The target was a PncC family amidohydrolase from Actinomycetes.

Target sequence: MVPKGAVALDPGRHGRGARRATHSAGSPEVARVLADGARERFGADVGVGITGVAGPGGGTEAKPVGYVCFCVTTADGRVIARDPRLPGGRTDIRERSTDVGMHLLLRAARGA

Starting nanobody, numbered sequentially along the chain: QVQLQESGGGLVQAGDSLRLSCAASGRTSSIKYMGWFRQAPGKEREFVAGIFWRIGSTHYADFVKGRFTISRDNVKNTVYLQMNSLKPEDTAVYYCAAMTRFDDLGNPDDYDYWGQGTQVTVSS

The two are predicted to dock like this:
């Protein structure tokens, strides 16, 4: 049986002024919740959640533009997380986020 | 450089509770995730519970079944494992571990720093 995967993205921040950073946006926990939600919604074996700051604005010192959190969860309980700083402008960050998300999905599918 | 020290282990009877502590010192700002693992004689270490260091969100192994709770004291840089309804099967050395670069949160090989362990023995 080939494992089924699902990906969820939280819309990035754009054009907003500085705000107090929250753990609900661009955080490992949000990425995990997105992964679990995607898996449940689509009946998948593997879920990937992606959330972060694509820019051009919305970054903070703690979570600068390009800071993107990824989490992979599987039906059998595996949890894999990453929080790299991705280079480039908004389009680059969004494309790189998709590439990283698909890589992690494939990694989890191979181990499932 | 992170140093971890567990405490709170001991001998108890089935049904009892224990609270384990793990005090972190050194470069604690580098910690991203903290986990509790356990190892019974002749078995491999297995994940018990974990907590995201900054956010405080938690994760539990299936065998915990709501009996254990992990928490963090942000001021003391200390993580706790509250263990209720203990069973003889919970007998093991319990280890605290820190992950400084995210990867597989349940895989002991991905944790950079470990405590010395504290023995928990549950008699029937």
């Amino acid at each position: 049986m080939v494992p089924k995967g699902a990906v969820a993205l939280d819309p990035g921040r754009h054009g907003r002024g500085a705000r107090r950073a929250t753990h609900s946006a661009g955080s490992p926990e949000v990425a995990r919740v997105l992964a679990d939600g995607a898996r449940e919604r689509f009946g998948a074996d593997v879920g990937v959640g992606i959330t972060g700051v694509a820019g051009p604005g919305g970054g903070t010192e703690a979570k600068p533009v390009g800071y993107v959190c990824f989490c992979v969860t599987t039906a059998d309980g595996r949890v894999i997380a990453r929080d790299p700083r991705l280079p480039g402008g908004r389009t680059d960050i969004r494309e790189r986020s998709t590439d990283v998300g698909m890589h992690l999905l494939l990694r989890a599918a191979r181990g499932a | 450089q992170v140093q971890l020290q567990e405490s709170g282990g001991g001998l108890v009877q089935a049904g009892d509770s224990l609270r384990l502590s793990c005090a972190a010192s050194g470069r604690t700002s580098s910690i991203k995730y903290m986990g509790w693992f356990r190892q019974a004689p002749g078995k491999e270490r297995e994940f018990v519970a974990g907590i995201f260091w900054r956010i405080g969100s938690t994760h539990y192994a299936d065998f915990v079944k709501g009996r254990f709770t992990i928490s963090r004291d942000n001021v003391k840089n200390t993580v706790y494992l509250q263990m209720n309804s203990l069973k003889p099967e919970d007998t093991a050395v319990y280890y605290c571990a820190a992950m400084t670069r995210f990867d597989d949160l349940g895989n002991p090989d991905d944790y950079d720093y470990w405590g010395q362990g504290t023995q928990v023995t549950v008699s029937s």

All structures and binding outcomes here were computed, and none was measured.

## Trial 1: Positions 52 and 55

The F52Q/I55R variant looked like a far worse binder than the starting sequence in the prediction. Binder Phe52 and Ile55, in CDR2, had rested against target Pro28, with Ile55 also reaching Glu29. Polar replacements may have suited the proline ring poorly, but the variant could not be placed reliably.

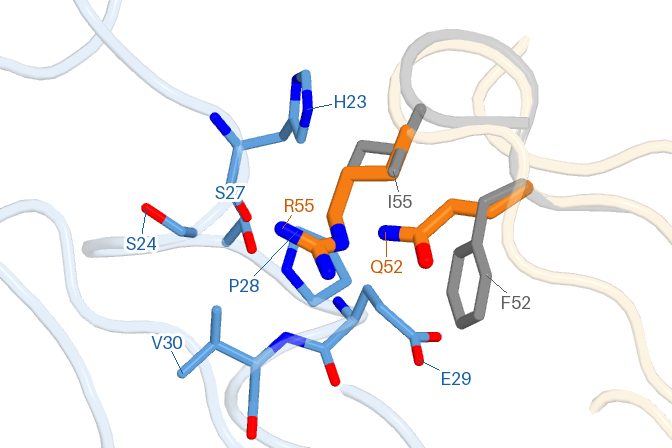
F52Q and I55R overlaid on the parent pose near target Pro28 and Glu29, with old side chains gray, new ones orange and target residues blue. Throughout, dashed lines are the polar contacts of just the one model drawn; the text counts only contacts that most of the models share.

## Trial 2: Positions 55, 102, 103 and 105

The I55L/F102S/D103G/L105G variant showed greatly reduced predicted binding. In the parent's CDR3, Asp103 and Leu105 had formed main-chain hydrogen bonds with target strand residues Ala81 and Val79, while Phe102 lay against target Pro28, Ala81, Arg82 and Asp83. No dependable complex emerged, perhaps because the loop lost both nonpolar surface and rigidity.

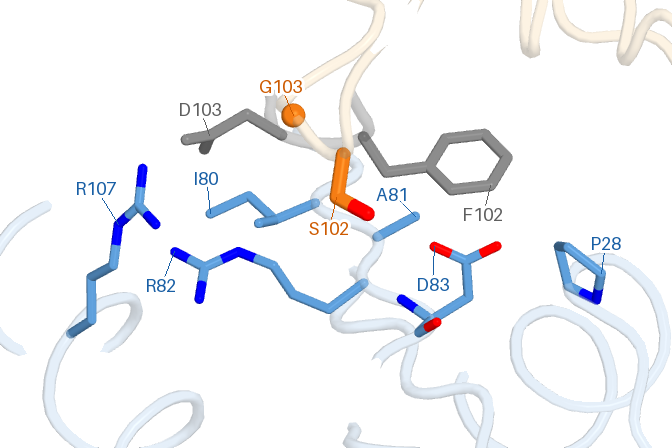
F102S and D103G overlaid on the parent pose near target Pro28, Ala81 and Arg82.

## Trial 3: Positions 52 and 57

The F52Y/S57T variant was expected to bind about as well as the parent sequence, which was retained. Binder Tyr52 kept the contact with target Pro28 and hydrogen-bonded to Arg32, while binder Thr57 added a hydrogen bond to target Glu29. These bonds may only have repaid the cost of displacing water.

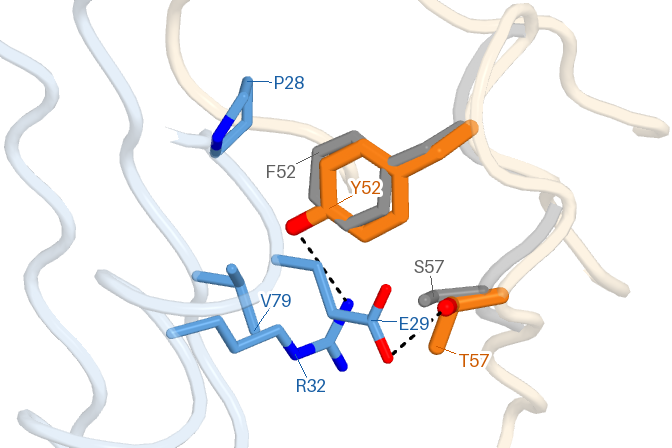
F52Y and S57T beside target Pro28, Glu29 and Arg32.

## Trial 4: Positions 32, 57, 104 and 106

The K32R/S57N/D104M/G106I variant was modelled as a much poorer binder. Binder Lys32 and Asp104 had formed salt bridges with target Asp83 and Arg78, respectively. Methionine could not preserve the latter pairing, although without a credible complex no single change could be blamed.

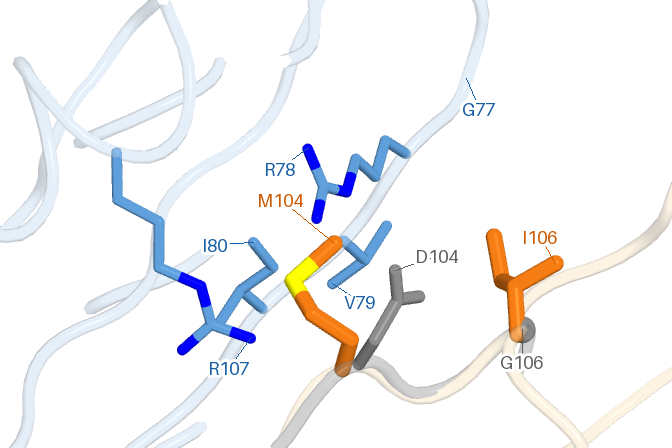
D104M and G106I overlaid on the parent pose near target Arg78, Val79 and Ile80.

## Trial 5: Positions 55 and 103

The I55L/D103Y variant showed reduced computed binding. Binder Tyr103 kept the main-chain bond to target Ala81, but traded salt bridges with Arg82 and Arg107 for packing and a hydrogen bond, respectively. Binder Leu55 touched target Glu29 but no longer Pro28. Either change could have carried the penalty.

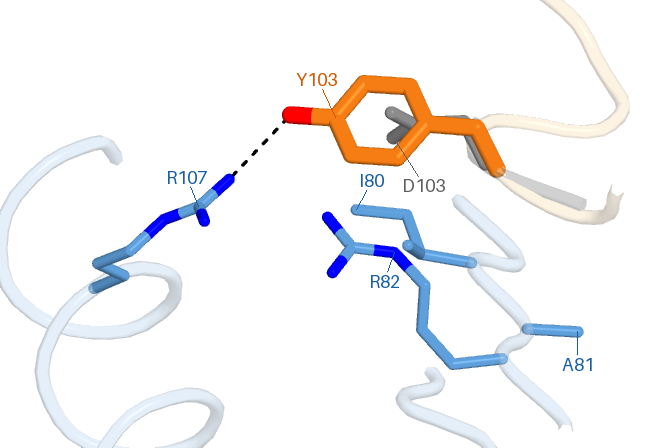
D103Y beside target Ala81, Arg82 and Arg107.

## Trial 6: Positions 55 and 103 again

The I55G/D103F variant was predicted to bind less tightly than the parent sequence. Binder Phe103 kept the bond to target Ala81 and lay against Arg82, without the salt bridges. Binder Gly55 exchanged side-chain packing for a backbone hydrogen bond to target Glu29, which binder Phe52 now also touched. These gains apparently fell short of the losses.

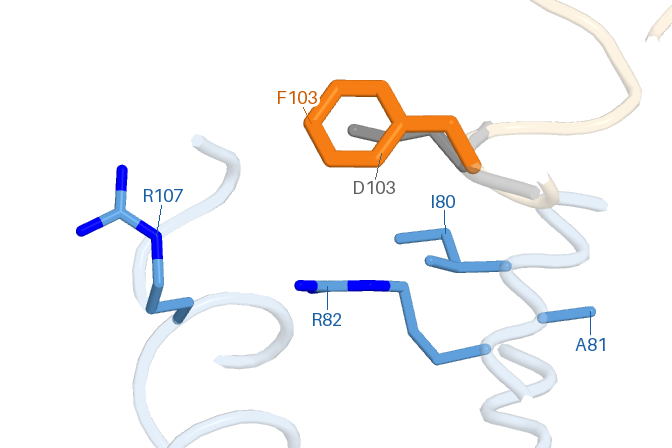
D103F beside target Ala81, Arg82 and Arg107.

## Trial 7: Positions 59 and 102

The H59Y/F102W variant looked like a far weaker binder when modelled. Binder His59 had contacted target Arg32 and Val79, and binder Phe102 had spanned target Pro28 and the strand. Larger rings may have crowded these sites, but the variant's placement was too uncertain to tell.

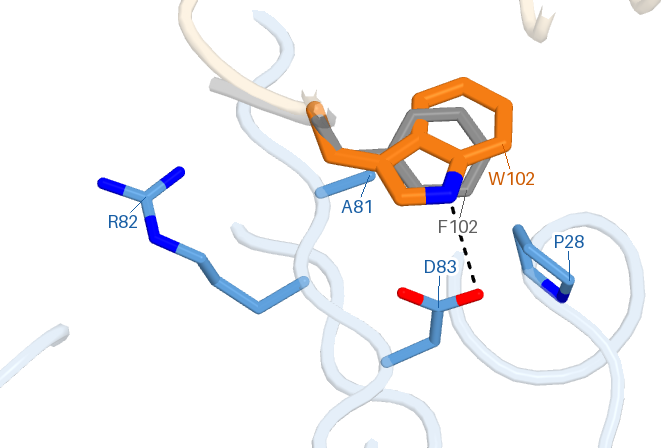
F102W beside target Pro28, Ala81, Arg82 and Asp83.

## Trial 8: Position 57

The S57G variant showed improved predicted binding and became the parent sequence. Removing the binder's serine side chain left little contact with target Glu29, which instead met binder Phe52. Glycine may have let the aromatic ring settle closer to the target helix.

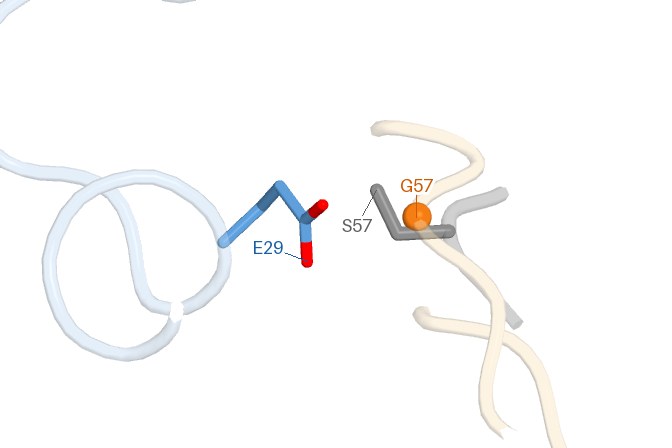
S57G beside target Glu29.

## Trial 9: Positions 57, 58, 103 and 104

The G57E/T58N/D103T/D104N variant was expected to bind far less tightly. It removed the charges that paired binder Asp103 and Asp104 with target Arg82 and Arg78, and introduced a carboxylate at a position facing target Glu29. Lost attraction and new repulsion were plausible causes, though no reliable complex confirmed them.

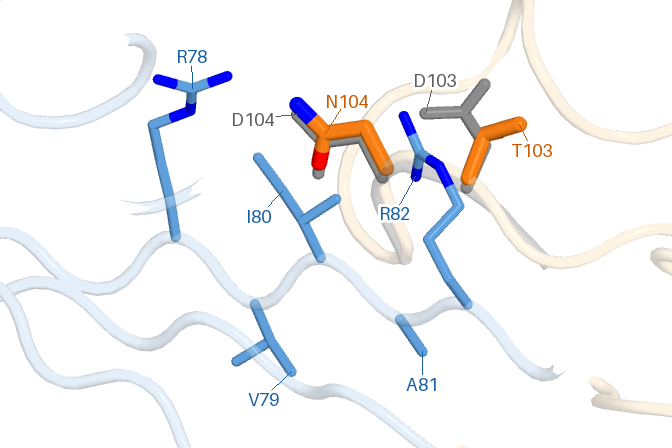
D103T and D104N overlaid on the parent pose near target Arg78 and Arg82.

## Trial 10: Positions 52 and 55

The F52L/I55V variant was modelled as a worse binder than the parent sequence. Binder Leu52 still met target Pro28 and Glu29, but the shorter Val55 lost Pro28 and only grazed Glu29. Together, the smaller side chains probably covered the helix less fully.

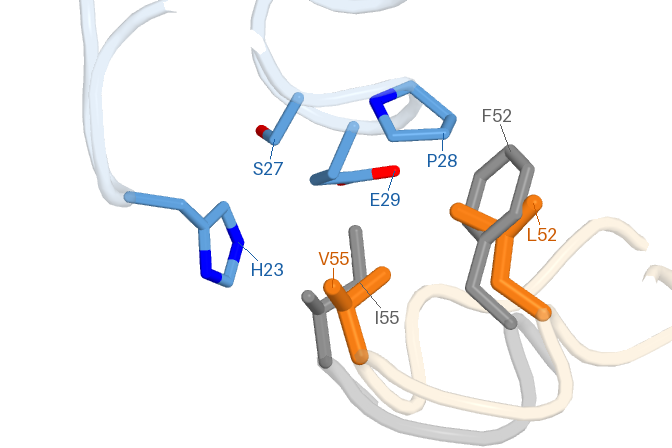
F52L and I55V beside target Pro28 and Glu29.

## Trial 11: Positions 55 and 103

The I55D/D103A variant showed stronger computed binding, and both changes were carried forward. Binder Asp55 gave up packing against target Pro28 and Glu29 for a hydrogen bond to Ser27 and a salt bridge with Lys63. Binder Ala103 lost the salt bridge to target Arg82 but kept the main-chain bond to Ala81. The charge at 103 was thus dispensable here, although neither change was tested alone.

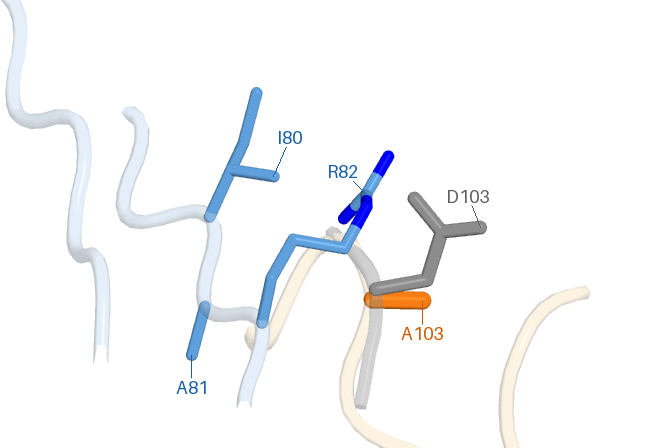
D103A beside target Ile80, Ala81 and Arg82.

## Trial 12: Positions 52, 55, 102 and 103

The F52N/D55K/F102Y/A103M variant was predicted to bind much less tightly. It reversed the binder charge facing target Lys63 and altered both phenylalanines resting on target Pro28. No convincing complex remained from which to separate these effects.

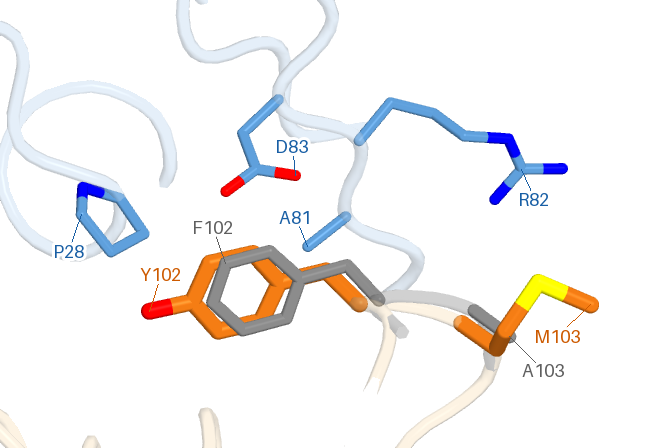
F102Y and A103M overlaid on the parent pose near target Pro28, Ala81 and Arg82.

## Trial 13: Positions 52 and 104

The F52G/D104K variant looked like a far poorer binder in the prediction. It removed the binder ring covering target Pro28 and Glu29, and replaced an acid touching target Ile80 with a positive charge near Arg78. Both changes may have hurt, but its binding geometry was unresolved.

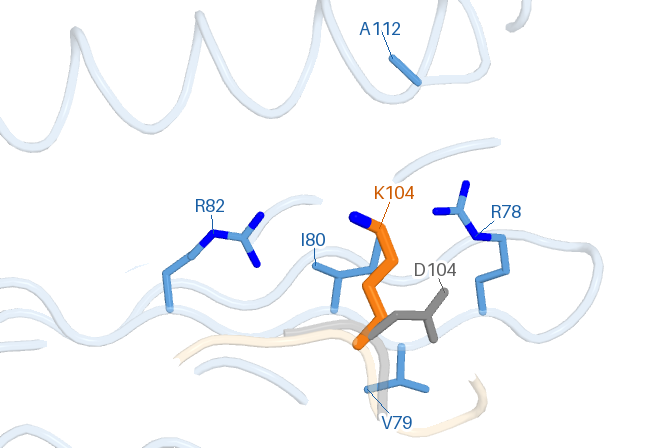
D104K overlaid on the parent pose near target Arg78, Ile80 and Arg82.

## Trial 14: Position 55

The D55L variant showed reduced predicted binding. Binder Leu55 lay against target Glu29 and bonded to it through the backbone, but lost the polar links to target Ser27 and Lys63. This isolated change suggested that a carboxylate served the site better than similarly sized hydrocarbon.

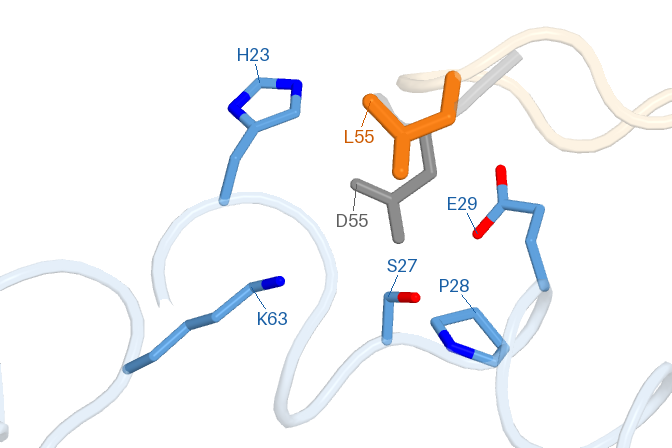
D55L beside target Ser27, Glu29 and Lys63.

## Trial 15: Position 102

The F102L variant was expected to bind about as well as the parent sequence and was not adopted. Binder Leu102 preserved the contacts with target Pro28, Ala81, Arg82 and Asp83, while binder Asp55 gained a hydrogen bond to the backbone of target Glu29. Aromaticity at 102 therefore seemed unnecessary.

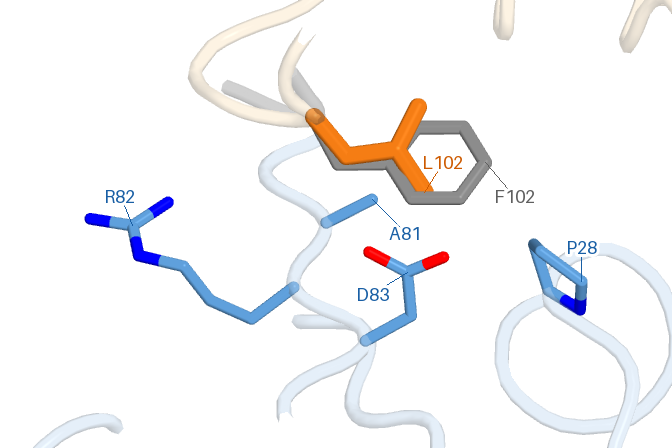
F102L beside target Pro28, Ala81, Arg82 and Asp83.

## Trial 16: Positions 57, 59, 104 and 105

The G57F/H59W/D104G/L105F variant was modelled as a much worse binder. It enlarged the binder residues facing target Glu29, Arg32 and Val79, and removed the side chain touching target Ile80. Crowding was a possible cause, though the variant found no well-defined position.

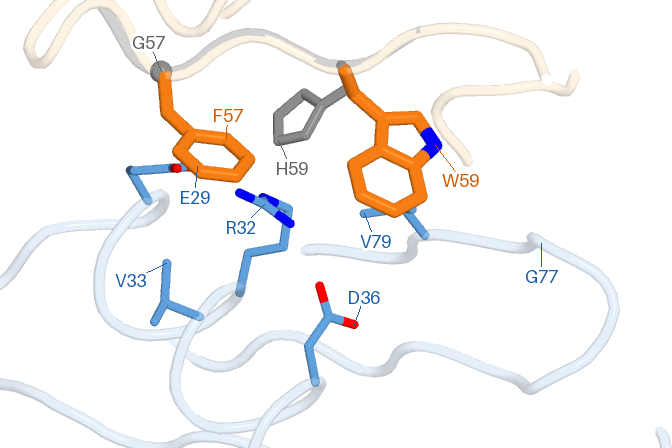
G57F and H59W overlaid on the parent pose near target Glu29, Arg32 and Val79.

## Trial 17: Positions 34, 54, 103 and 104

The M34T/R54S/A103G/D104E variant showed improved computed binding and became the parent sequence. Binder Glu104 kept the contact with target Ile80 and, perhaps through its longer reach, restored a salt bridge to Arg78 that Asp104 had by then lost. Binder Gly103 retained the main-chain bond to target Ala81.

Elsewhere in the binder, Ser54 only brushed target Pro28, Thr34 made no consistent contact, and Asp55 gained packing against target Glu29 and a hydrogen bond to its backbone. No individual change could be credited.

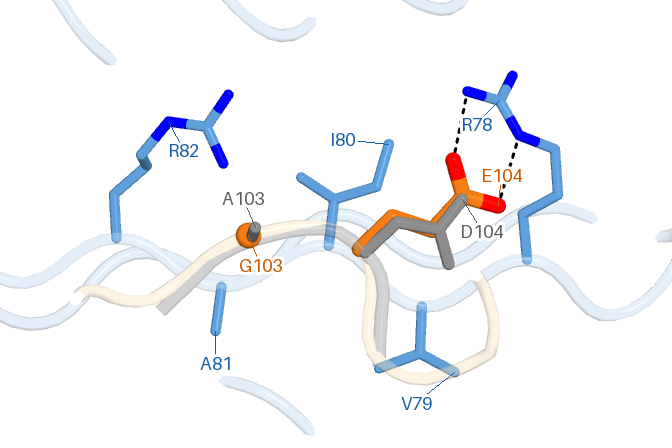
A103G and D104E beside target Arg78, Ile80 and Ala81.

## Trial 18: Positions 55 and 57

The D55T/G57E variant was predicted to bind far less tightly. Binder Thr55 lost the hydrogen bonds to target Ser27 and Glu29 and scarcely met the surface. Binder Glu57 contacted target His23 and Glu29, but brought its negative charge close to that of Glu29, probably compounding the loss.

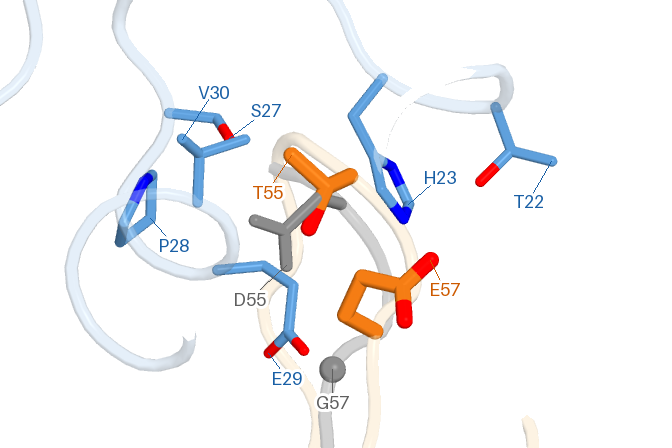
D55T and G57E beside target His23, Ser27 and Glu29.

## Trial 19: Position 102

The F102I variant looked like a far worse binder when modelled. Binder Ile102 touched only target Ala81, losing Pro28, Arg82 and Asp83, while binder Phe52 exchanged target Glu29 for Ala81. Since leucine had been tolerated in an earlier parent, branching next to the backbone was the likely difficulty.

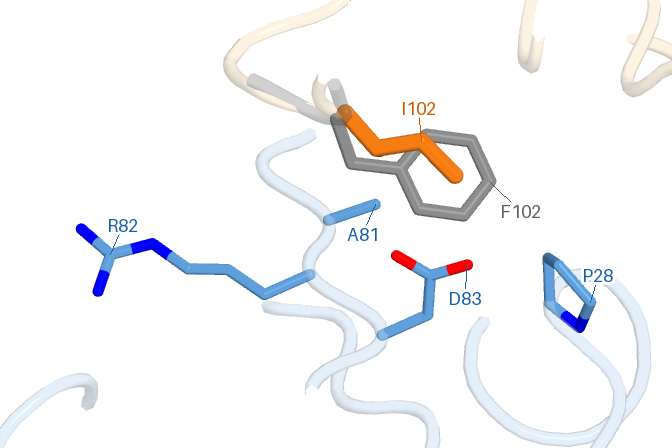
F102I beside target Pro28, Ala81, Arg82 and Asp83.

## What the predictions favored

The best design came from trial 17 and was predicted to bind far better than the starting nanobody. It carried M34T, R54S, I55D, S57G, D103G and D104E.

Final sequence: QVQLQESGGGLVQAGDSLRLSCAASGRTSSIKYTGWFRQAPGKEREFVAGIFWSDGGTHYADFVKGRFTISRDNVKNTVYLQMNSLKPEDTAVYYCAAMTRFGELGNPDDYDYWGQGTQVTVSS

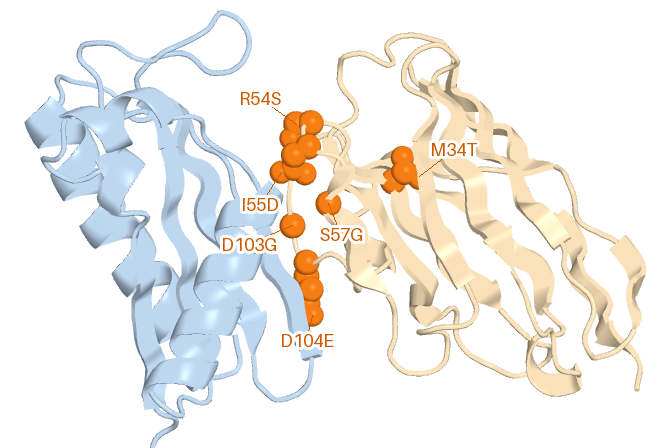
The final complex, with the target pale blue, the binder pale orange and side chains that differ from the start as orange spheres.

The predictions favored a binder whose CDR3 backbone, at 103 and 105, paired with target Ala81 and Val79. A small residue sufficed at 103, while Leu105 added nonpolar contact. Binder Phe52 covered the target helix at Pro28, and phenylalanine or leucine at 102 spanned helix and strand. Around this core, the preferred binder had glycine at 57, His59 against target Val79, Asp55 bonded to target Ser27, and Lys32 and Glu104 paired with target Asp83 and Arg78.

Single changes argued against isoleucine at 102 and leucine in place of Asp55. Less conclusively, combined changes argued against small or polar aliphatic residues at 52, acidic or bulky ones at 57, larger rings at 59, aromatics at 103 and loss of the acid at 104.